Antibody variants against a Flavobacteriales GIN domain protein

The target was an auto-transporter adhesin head GIN domain-containing protein from Flavobacteriales, possibly a single domain of it. The site lay mostly on loops, with smaller contributions from helical and strand residues.

Target sequence: MKTLKILMLLLATVSANLFAQRTIQFGKFTDKDGYPVKGTSFERGFEKQIIVNSYLVSNGNSVTITIPNSPAVNAFQSIVNSKFALQNGEISIVQIQAERKAVSQKIQMTAIKVTSVQLGDGTATIVLEPATLDNVYTGMNGNTR

The binder was an antibody Fv with these starting sequences: VH: QVQLQESGPGLVKPSETLSLTCTVSGFSLTINDGHWVRQAPGKGLEWLGVIYSGDPPNYNTPFTSRLTISVDTSKNQFSLKLSSVTAADTAVYYCARLEGGDEPHWGQGTLVTVSS VL: EIVLTQSPDFQSVTPKEKVTITCRASQSVDSELHWYQQKPDQSPKLLIKHASKLESGIPSRFSGSGSGTDFTLTINSLEAEDAATYYCQQDDGDPYTFGQGTKLEIK

Modelled complex:
Amino acid sequence: MKTLKILMLLLATVSANLFAQRTIQFGKFTDKDGYPVKGTSFERGFEKQIIVNSYLVSNGNSVTITIPNSPAVNAFQSIVNSKFALQNGEISIVQIQAERKAVSQKIQMTAIKVTSVQLGDGTATIVLEPATLDNVYTGMNGNTR
Amino acid sequence: QVQLQESGPGLVKPSETLSLTCTVSGFSLTINDGHWVRQAPGKGLEWLGVIYSGDPPNYNTPFTSRLTISVDTSKNQFSLKLSSVTAADTAVYYCARLEGGDEPHWGQGTLVTVSS
Amino acid sequence: EIVLTQSPDFQSVTPKEKVTITCRASQSVDSELHWYQQKPDQSPKLLIKHASKLESGIPSRFSGSGSGTDFTLTINSLEAEDAATYYCQQDDGDPYTFGQGTKLEIK
Repeated sequence: MKTLKILMLLLATVSANLFAQRTIQFGKFTDKDGYPVKGTSFERGFEKQIIVNSYLVSNGNSVTITIPNSPAVNAFQSIVNSKFALQNGEISIVQIQAERKAVSQKIQMTAIKVTSVQLGDGTATIVLEPATLDNVYTGMNGNTR
Repeated sequence: QVQLQESGPGLVKPSETLSLTCTVSGFSLTINDGHWVRQAPGKGLEWLGVIYSGDPPNYNTPFTSRLTISVDTSKNQFSLKLSSVTAADTAVYYCARLEGGDEPHWGQGTLVTVSS
Repeated sequence: EIVLTQSPDFQSVTPKEKVTITCRASQSVDSELHWYQQKPDQSPKLLIKHASKLESGIPSRFSGSGSGTDFTLTINSLEAEDAATYYCQQDDGDPYTFGQGTKLEIK
């Protein structure tokens, strides 16, 4: 059993390194006129993008996001249940490990109707209905630190 | 009608803390931004930082050790504290709402003089 | 930090002439460059947002152009009331930054 103890120690160290990895999401949207919907991110490489606390893609390509209360909520509220749509939207799923950032997935949307904006305690939940939705799986999007 | 107004002491002694309050009306800080910008006499504009009710404040790098920005959404106020002031901190201090699709709104500004 | 460098620092101009003020960013800010006017003892007033969008209530003699790193504010027929200091400002990066200012005076 010395070999088994060494293997268990190696597995423990590998597992600890994996638990240090975290995932964050950012949203980059343009309004009906093509101007950026400014978020609150100051993360390098994702400055002024919307911090997306959580997202859910539902049947029929409906996308529900939860974002911090911020001026971006006003942009979504201004067109909720209207004839207007955001021109473009992109949710970037970003893996962070040891100061290094890599975009592993993008959810790309066009002509995005907003059907619900619900204010909560410190966050808002927004339901998006894009005309198109594409999942793009990518390698590293460059280091932004 | 959107308004922002700075209030606080106009004279602060060196090494003390400069403290200002911005009182807003016509919008809610719950989903809006509160910025502080200053302008030394005869100089340009300098962005100090921003507070959002849903996030921690973000400070301009030179100020991170001395600057505290906070918000009280129930009073529709946000504030600035700048510690360990010197004569270089003498300026007109503005509060502002700068973000979103709407026009920006600035307070009238308040002169704070750092002098013995 | 994104440094914005304006040119010129100062200009004395005859009324009715065309005035051009430039702003150069140390890295791309896409179109997230805004122009402010500030008169003595007044708060800054937004003229142009997103490089080229004229703000509501601003006279049409003001226009903006550019993207990336090179931006221009133009006043096509200068009025006496346009004597002021002009600032470019970016909010694409962290921190937000202003240009050093361009002071316009009327001859």

All structures and binding outcomes described here were computed by a model that predicts structure, and none was measured. Residues are numbered sequentially along each chain, without an antibody numbering scheme.

In the starting complex, the heavy-chain loops met target T40, F42, K48 and the stretch from N69 to N74. The light-chain loops met target Y35, P36 and K38, and also reached F42 and K48. Each mutant carried one substitution and was compared with the template, meaning the best design up to that point.

The first mutant, P to L at heavy-chain position 56, scored above the starting design and became the template. Neither residue made a stable contact with the target from this CDR-H2 position, so the contacts did not explain the gain. Proline restricts the backbone, and removing it may have let the loop settle differently.

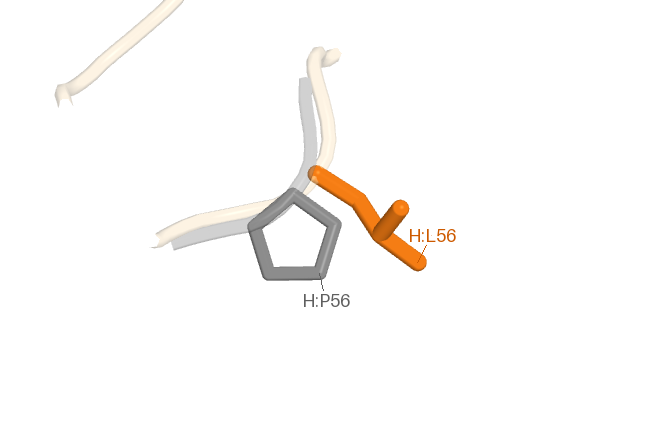
P to L at heavy-chain position 56, with the old side chain gray and the new one orange; target residues, blue in close-ups, are too distant to appear here. These views use one predicted model apiece and draw its polar contacts as dashes; a bond that most other predictions lack is treated as absent in the text.

P to L at light-chain position 95 scored about level with the template and was not kept. The CDR-L3 proline had no lasting target contact, whereas the leucine backbone hydrogen-bonded to target K48, as did the backbones of light-chain D91 and G93. However, light-chain Y96 lost its hydrogen bond to that lysine, and light-chain D94 left target F42. The gains and losses apparently cancelled.

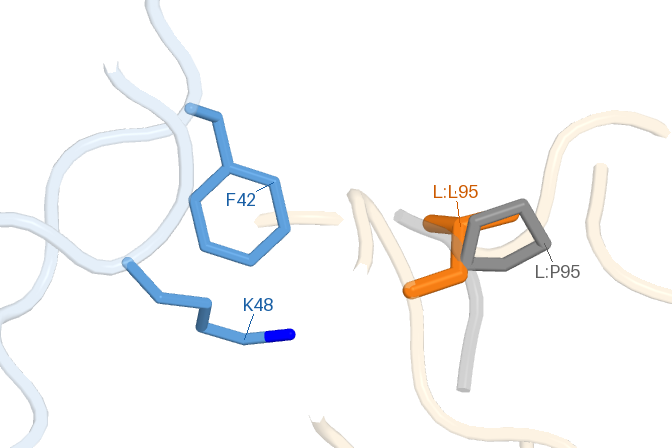
P to L at light-chain position 95, with target F42 and K48.

With I to L at heavy-chain position 31, the mutant scored above the template and replaced it. In the previous template, this CDR-H1 isoleucine rested against target N69 and N74. Leucine kept those contacts, reached target V73 and L119, and made a backbone hydrogen bond to N74. Of these, only the L119 contact had been absent from the starting design. Leucine branches farther from the backbone, which probably suited this partly hydrophobic patch.

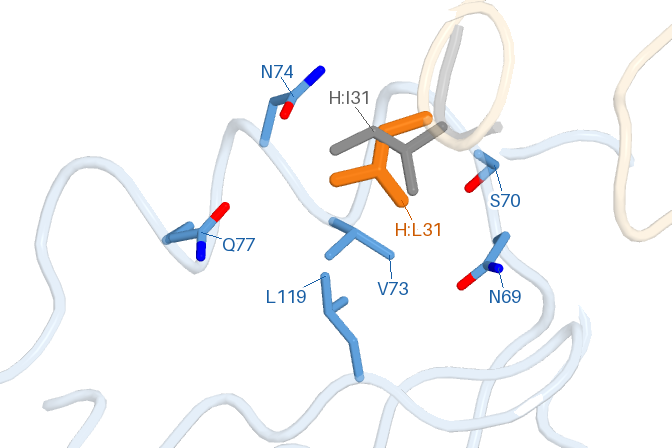
I to L at heavy-chain position 31, with target N69, V73, N74 and L119.

Y to F at heavy-chain position 52 scored far below the template. The CDR-H2 tyrosine lay against target T40 and P71 and hydrogen-bonded to target K48. With phenylalanine, the model could not place the antibody reliably. The two residues differ only by a hydroxyl, suggesting that this group and its bond to the lysine were important.

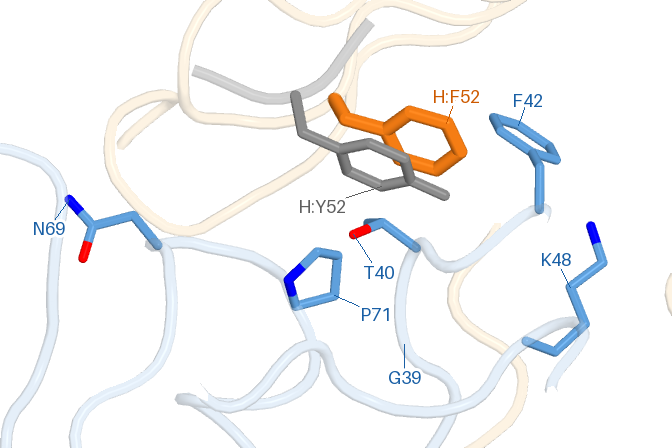
Y to F at heavy-chain position 52, with target T40, K48 and P71.

Changing N to D at heavy-chain position 58 gave a mutant that scored far below the template. This CDR-H2 asparagine had leaned on target F42, and the mutant's binding arrangement was uncertain. Aspartate is nearly the same shape, so the likely cost was a negative charge beside a nonpolar ring.

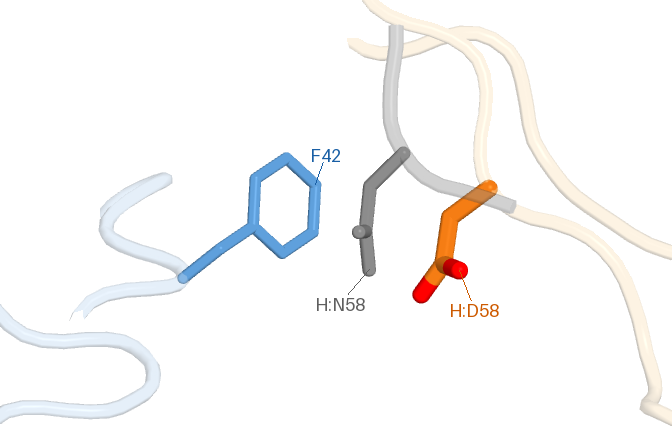
N to D at heavy-chain position 58, with target F42.

The mutant with D to M at heavy-chain position 33 scored far below the template. Both residues touched target P71 from CDR-H1, but their neighbors suffered. Heavy-chain L31 no longer packed against target N74, and heavy-chain Y52 lost its contact with target P71 and its hydrogen bond to K48. The longer, uncharged methionine may have displaced them.

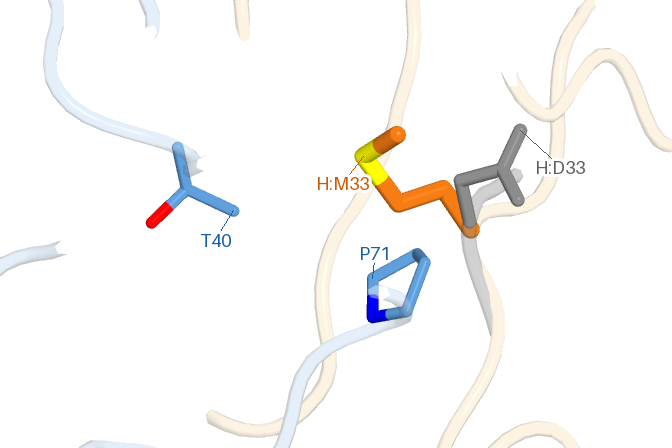
D to M at heavy-chain position 33, with target T40 and P71.

S to A at heavy-chain position 53 scored far below the template too. The serine only grazed target N69, yet the alanine mutant yielded no trustworthy complex. So slight a contact did not account for the drop, though the hydroxyl might have helped hold CDR-H2 in shape.

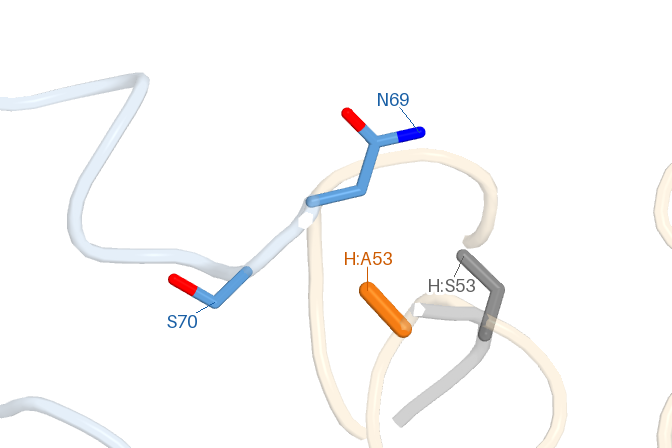
S to A at heavy-chain position 53, with target N69 and S70.

In CDR-L3, D to W at light-chain position 91 scored far below the template. Aspartate had held target K38 through a salt bridge and a backbone hydrogen bond, while tryptophan merely lay against it. A large ring was apparently poor compensation for taking a charged partner from the lysine.

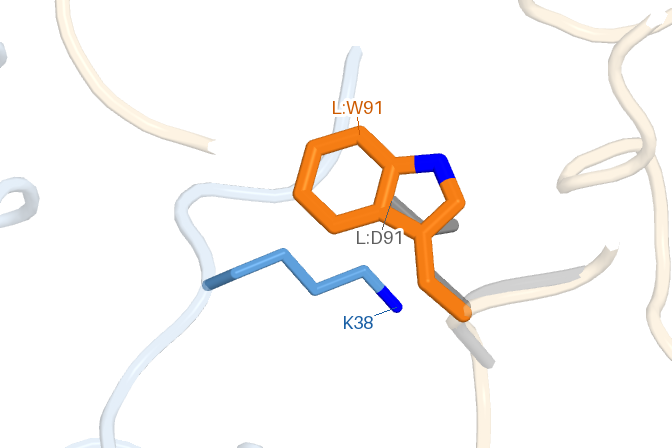
D to W at light-chain position 91, with target K38.

Y to T at heavy-chain position 52 scored far below the template. Where tyrosine had engaged target T40, P71 and K48, threonine left the docking unresolved. It has a hydroxyl, but was probably too short to reach the lysine or replace the ring's surface.

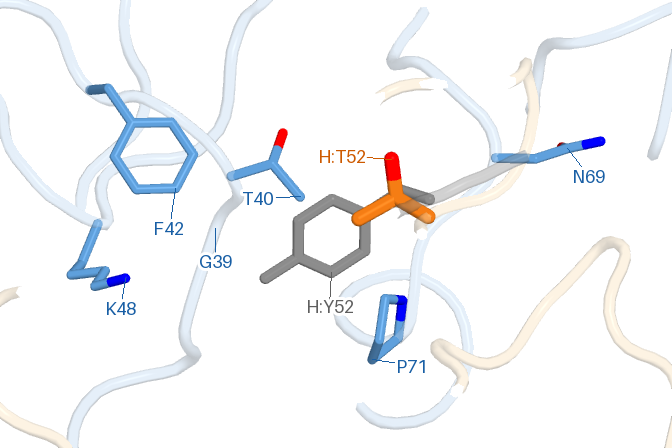
Y to T at heavy-chain position 52, with target T40, K48 and P71.

Next came D to T at heavy-chain position 33, which scored far below the template. Aspartate had sat against target P71, and no dependable complex emerged with threonine. Since a small polar residue failed as well as methionine, bulk alone seemed an insufficient explanation. Aspartate's charge or particular shape may have mattered.

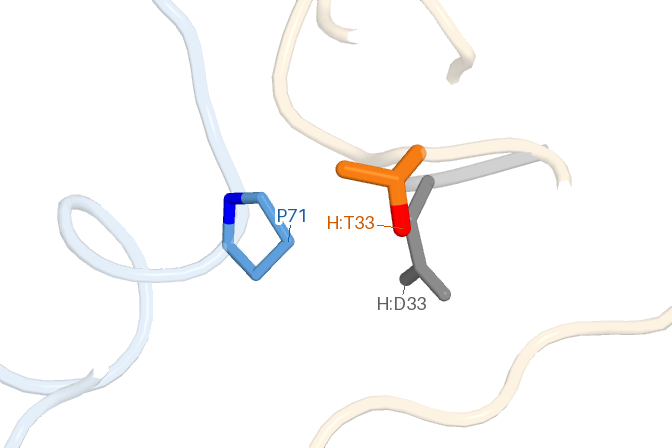
D to T at heavy-chain position 33, with target P71 and the mutant superimposed on the template's pose.

Carrying Y to L at light-chain position 96, the next mutant scored far below the template. The CDR-L3 tyrosine had both pressed against target K48 and hydrogen-bonded to it, whereas leucine made no consistent contact. Also lost were the bond from heavy-chain Y52 to target K48, the backbone bond from light-chain D91 to target K38, and the contact of light-chain D94 with target F42. A new hydrogen bond from heavy-chain S53 to the backbone of target N69 did not compensate. The tyrosine seemed to support a network spanning both chains.

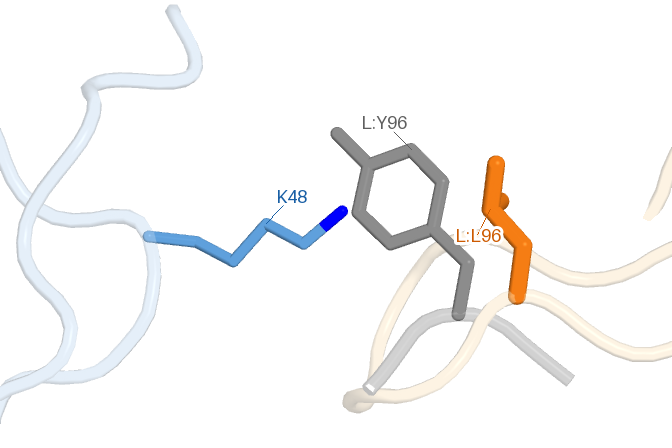
Y to L at light-chain position 96, with target K48.

V to L at heavy-chain position 50 scored far below the template. The CDR-H2 valine had nestled against target F42, and the leucine mutant could not be positioned with confidence. There may have been no room for a longer side chain.

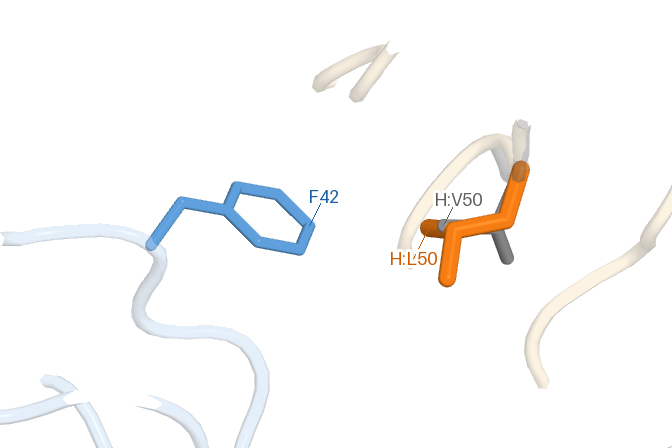
V to L at heavy-chain position 50, with target F42 and the mutant superimposed on the template's pose.

N to H at heavy-chain position 58 scored above the template and was carried forward. Histidine retained asparagine's contact with target F42, and heavy-chain framework residue W47 and light-chain Y96 now met that ring too. Aromatic and usually neutral, histidine probably helped enclose the phenylalanine without the charge that aspartate had brought.

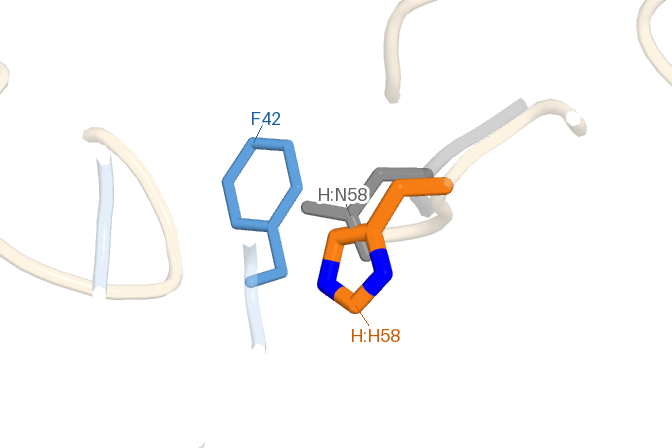
N to H at heavy-chain position 58, with target F42.

Against this new template, Y to N at heavy-chain position 52 scored far below. Asparagine only brushed target T40 and N69, giving up tyrosine's packing and its bond to target K48. Together with the phenylalanine and threonine mutants, this suggested that the position needed both the ring and its hydroxyl.

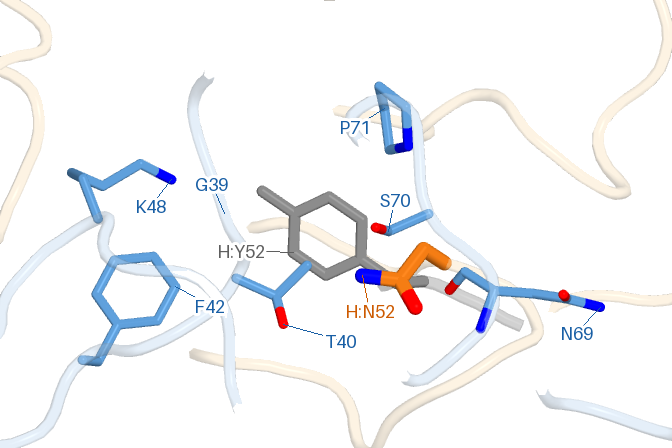
Y to N at heavy-chain position 52, with target T40, K48, N69 and P71.

G to R at heavy-chain position 54 scored roughly even with the template, which stayed unchanged. The CDR-H2 glycine had formed a backbone-to-backbone hydrogen bond with target N69, while arginine found no steady partner. Heavy-chain D55 lost its hydrogen bond to target T40, but heavy-chain L56 came to rest on target P68, perhaps offsetting the losses.

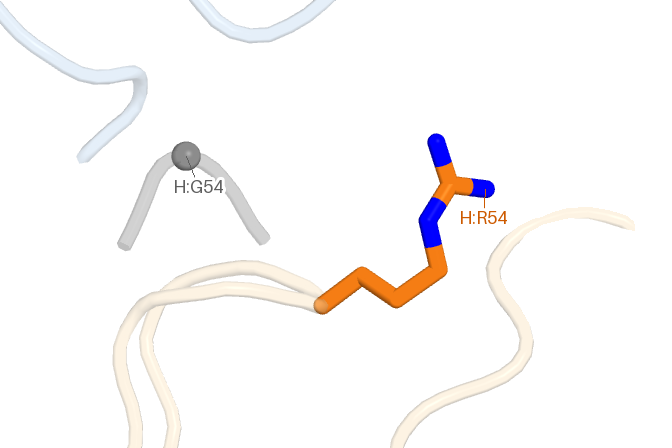
G to R at heavy-chain position 54, with the template superimposed on the mutant's pose and no target residue near enough to draw.

In CDR-L2, K to F at light-chain position 53 scored far below the template. Lysine had lain against target Y35. Phenylalanine did not maintain that contact, and light-chain E32 also came away from target P36. A flexible, charged side chain may have fitted this spot better than a rigid ring.

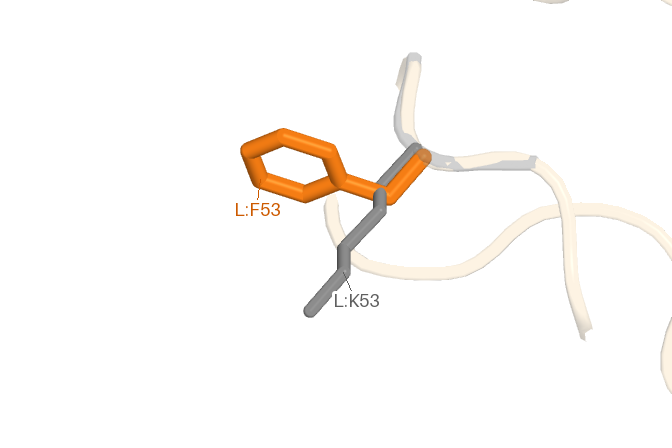
K to F at light-chain position 53, with the template superimposed on the mutant's pose and no target residue near enough to draw.

The best design combined three heavy-chain substitutions: P to L at position 56, I to L at position 31 and N to H at position 58. It scored far above the starting design, and its interface was predicted with confidence.

Final sequences: VH: QVQLQESGPGLVKPSETLSLTCTVSGFSLTLNDGHWVRQAPGKGLEWLGVIYSGDLPHYNTPFTSRLTISVDTSKNQFSLKLSSVTAADTAVYYCARLEGGDEPHWGQGTLVTVSS VL: EIVLTQSPDFQSVTPKEKVTITCRASQSVDSELHWYQQKPDQSPKLLIKHASKLESGIPSRFSGSGSGTDFTLTINSLEAEDAATYYCQQDDGDPYTFGQGTKLEIK

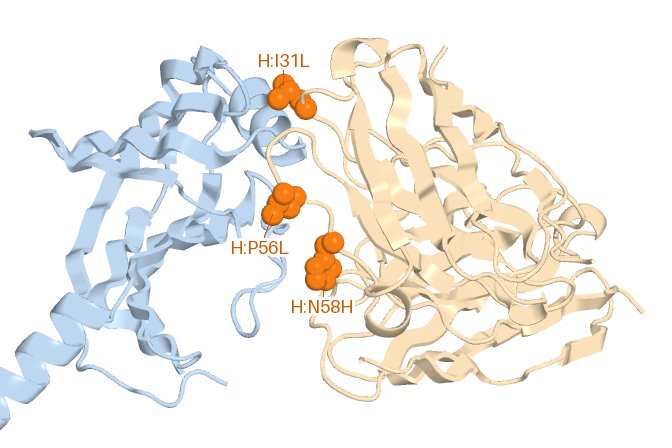
The whole final complex, with the target pale blue, the binder pale orange and the side chains that differ from the start as orange spheres.

Overall, the predictions favored a binder that gave the target's lysines polar and acidic partners. Target K48 took hydrogen bonds from heavy-chain Y52 and light-chain Y96 and a salt bridge from heavy-chain E99, while target K38 paired with light-chain E32 and D91. Around target F42, they favored a compact valine at heavy-chain position 50 and histidine at 58. Elsewhere they preferred heavy-chain L31 against target V73 and L119, heavy-chain D33 beside target P71, light-chain K53 along target Y35, and serine and leucine at heavy-chain positions 53 and 56.

The predictions disfavored trimming either lysine-binding tyrosine, replacing the aspartates at heavy-chain position 33 or light-chain position 91, and putting phenylalanine at light-chain position 53. They also argued against extra length at heavy-chain position 50, loss of the hydroxyl at heavy-chain position 53 and negative charge at heavy-chain position 58.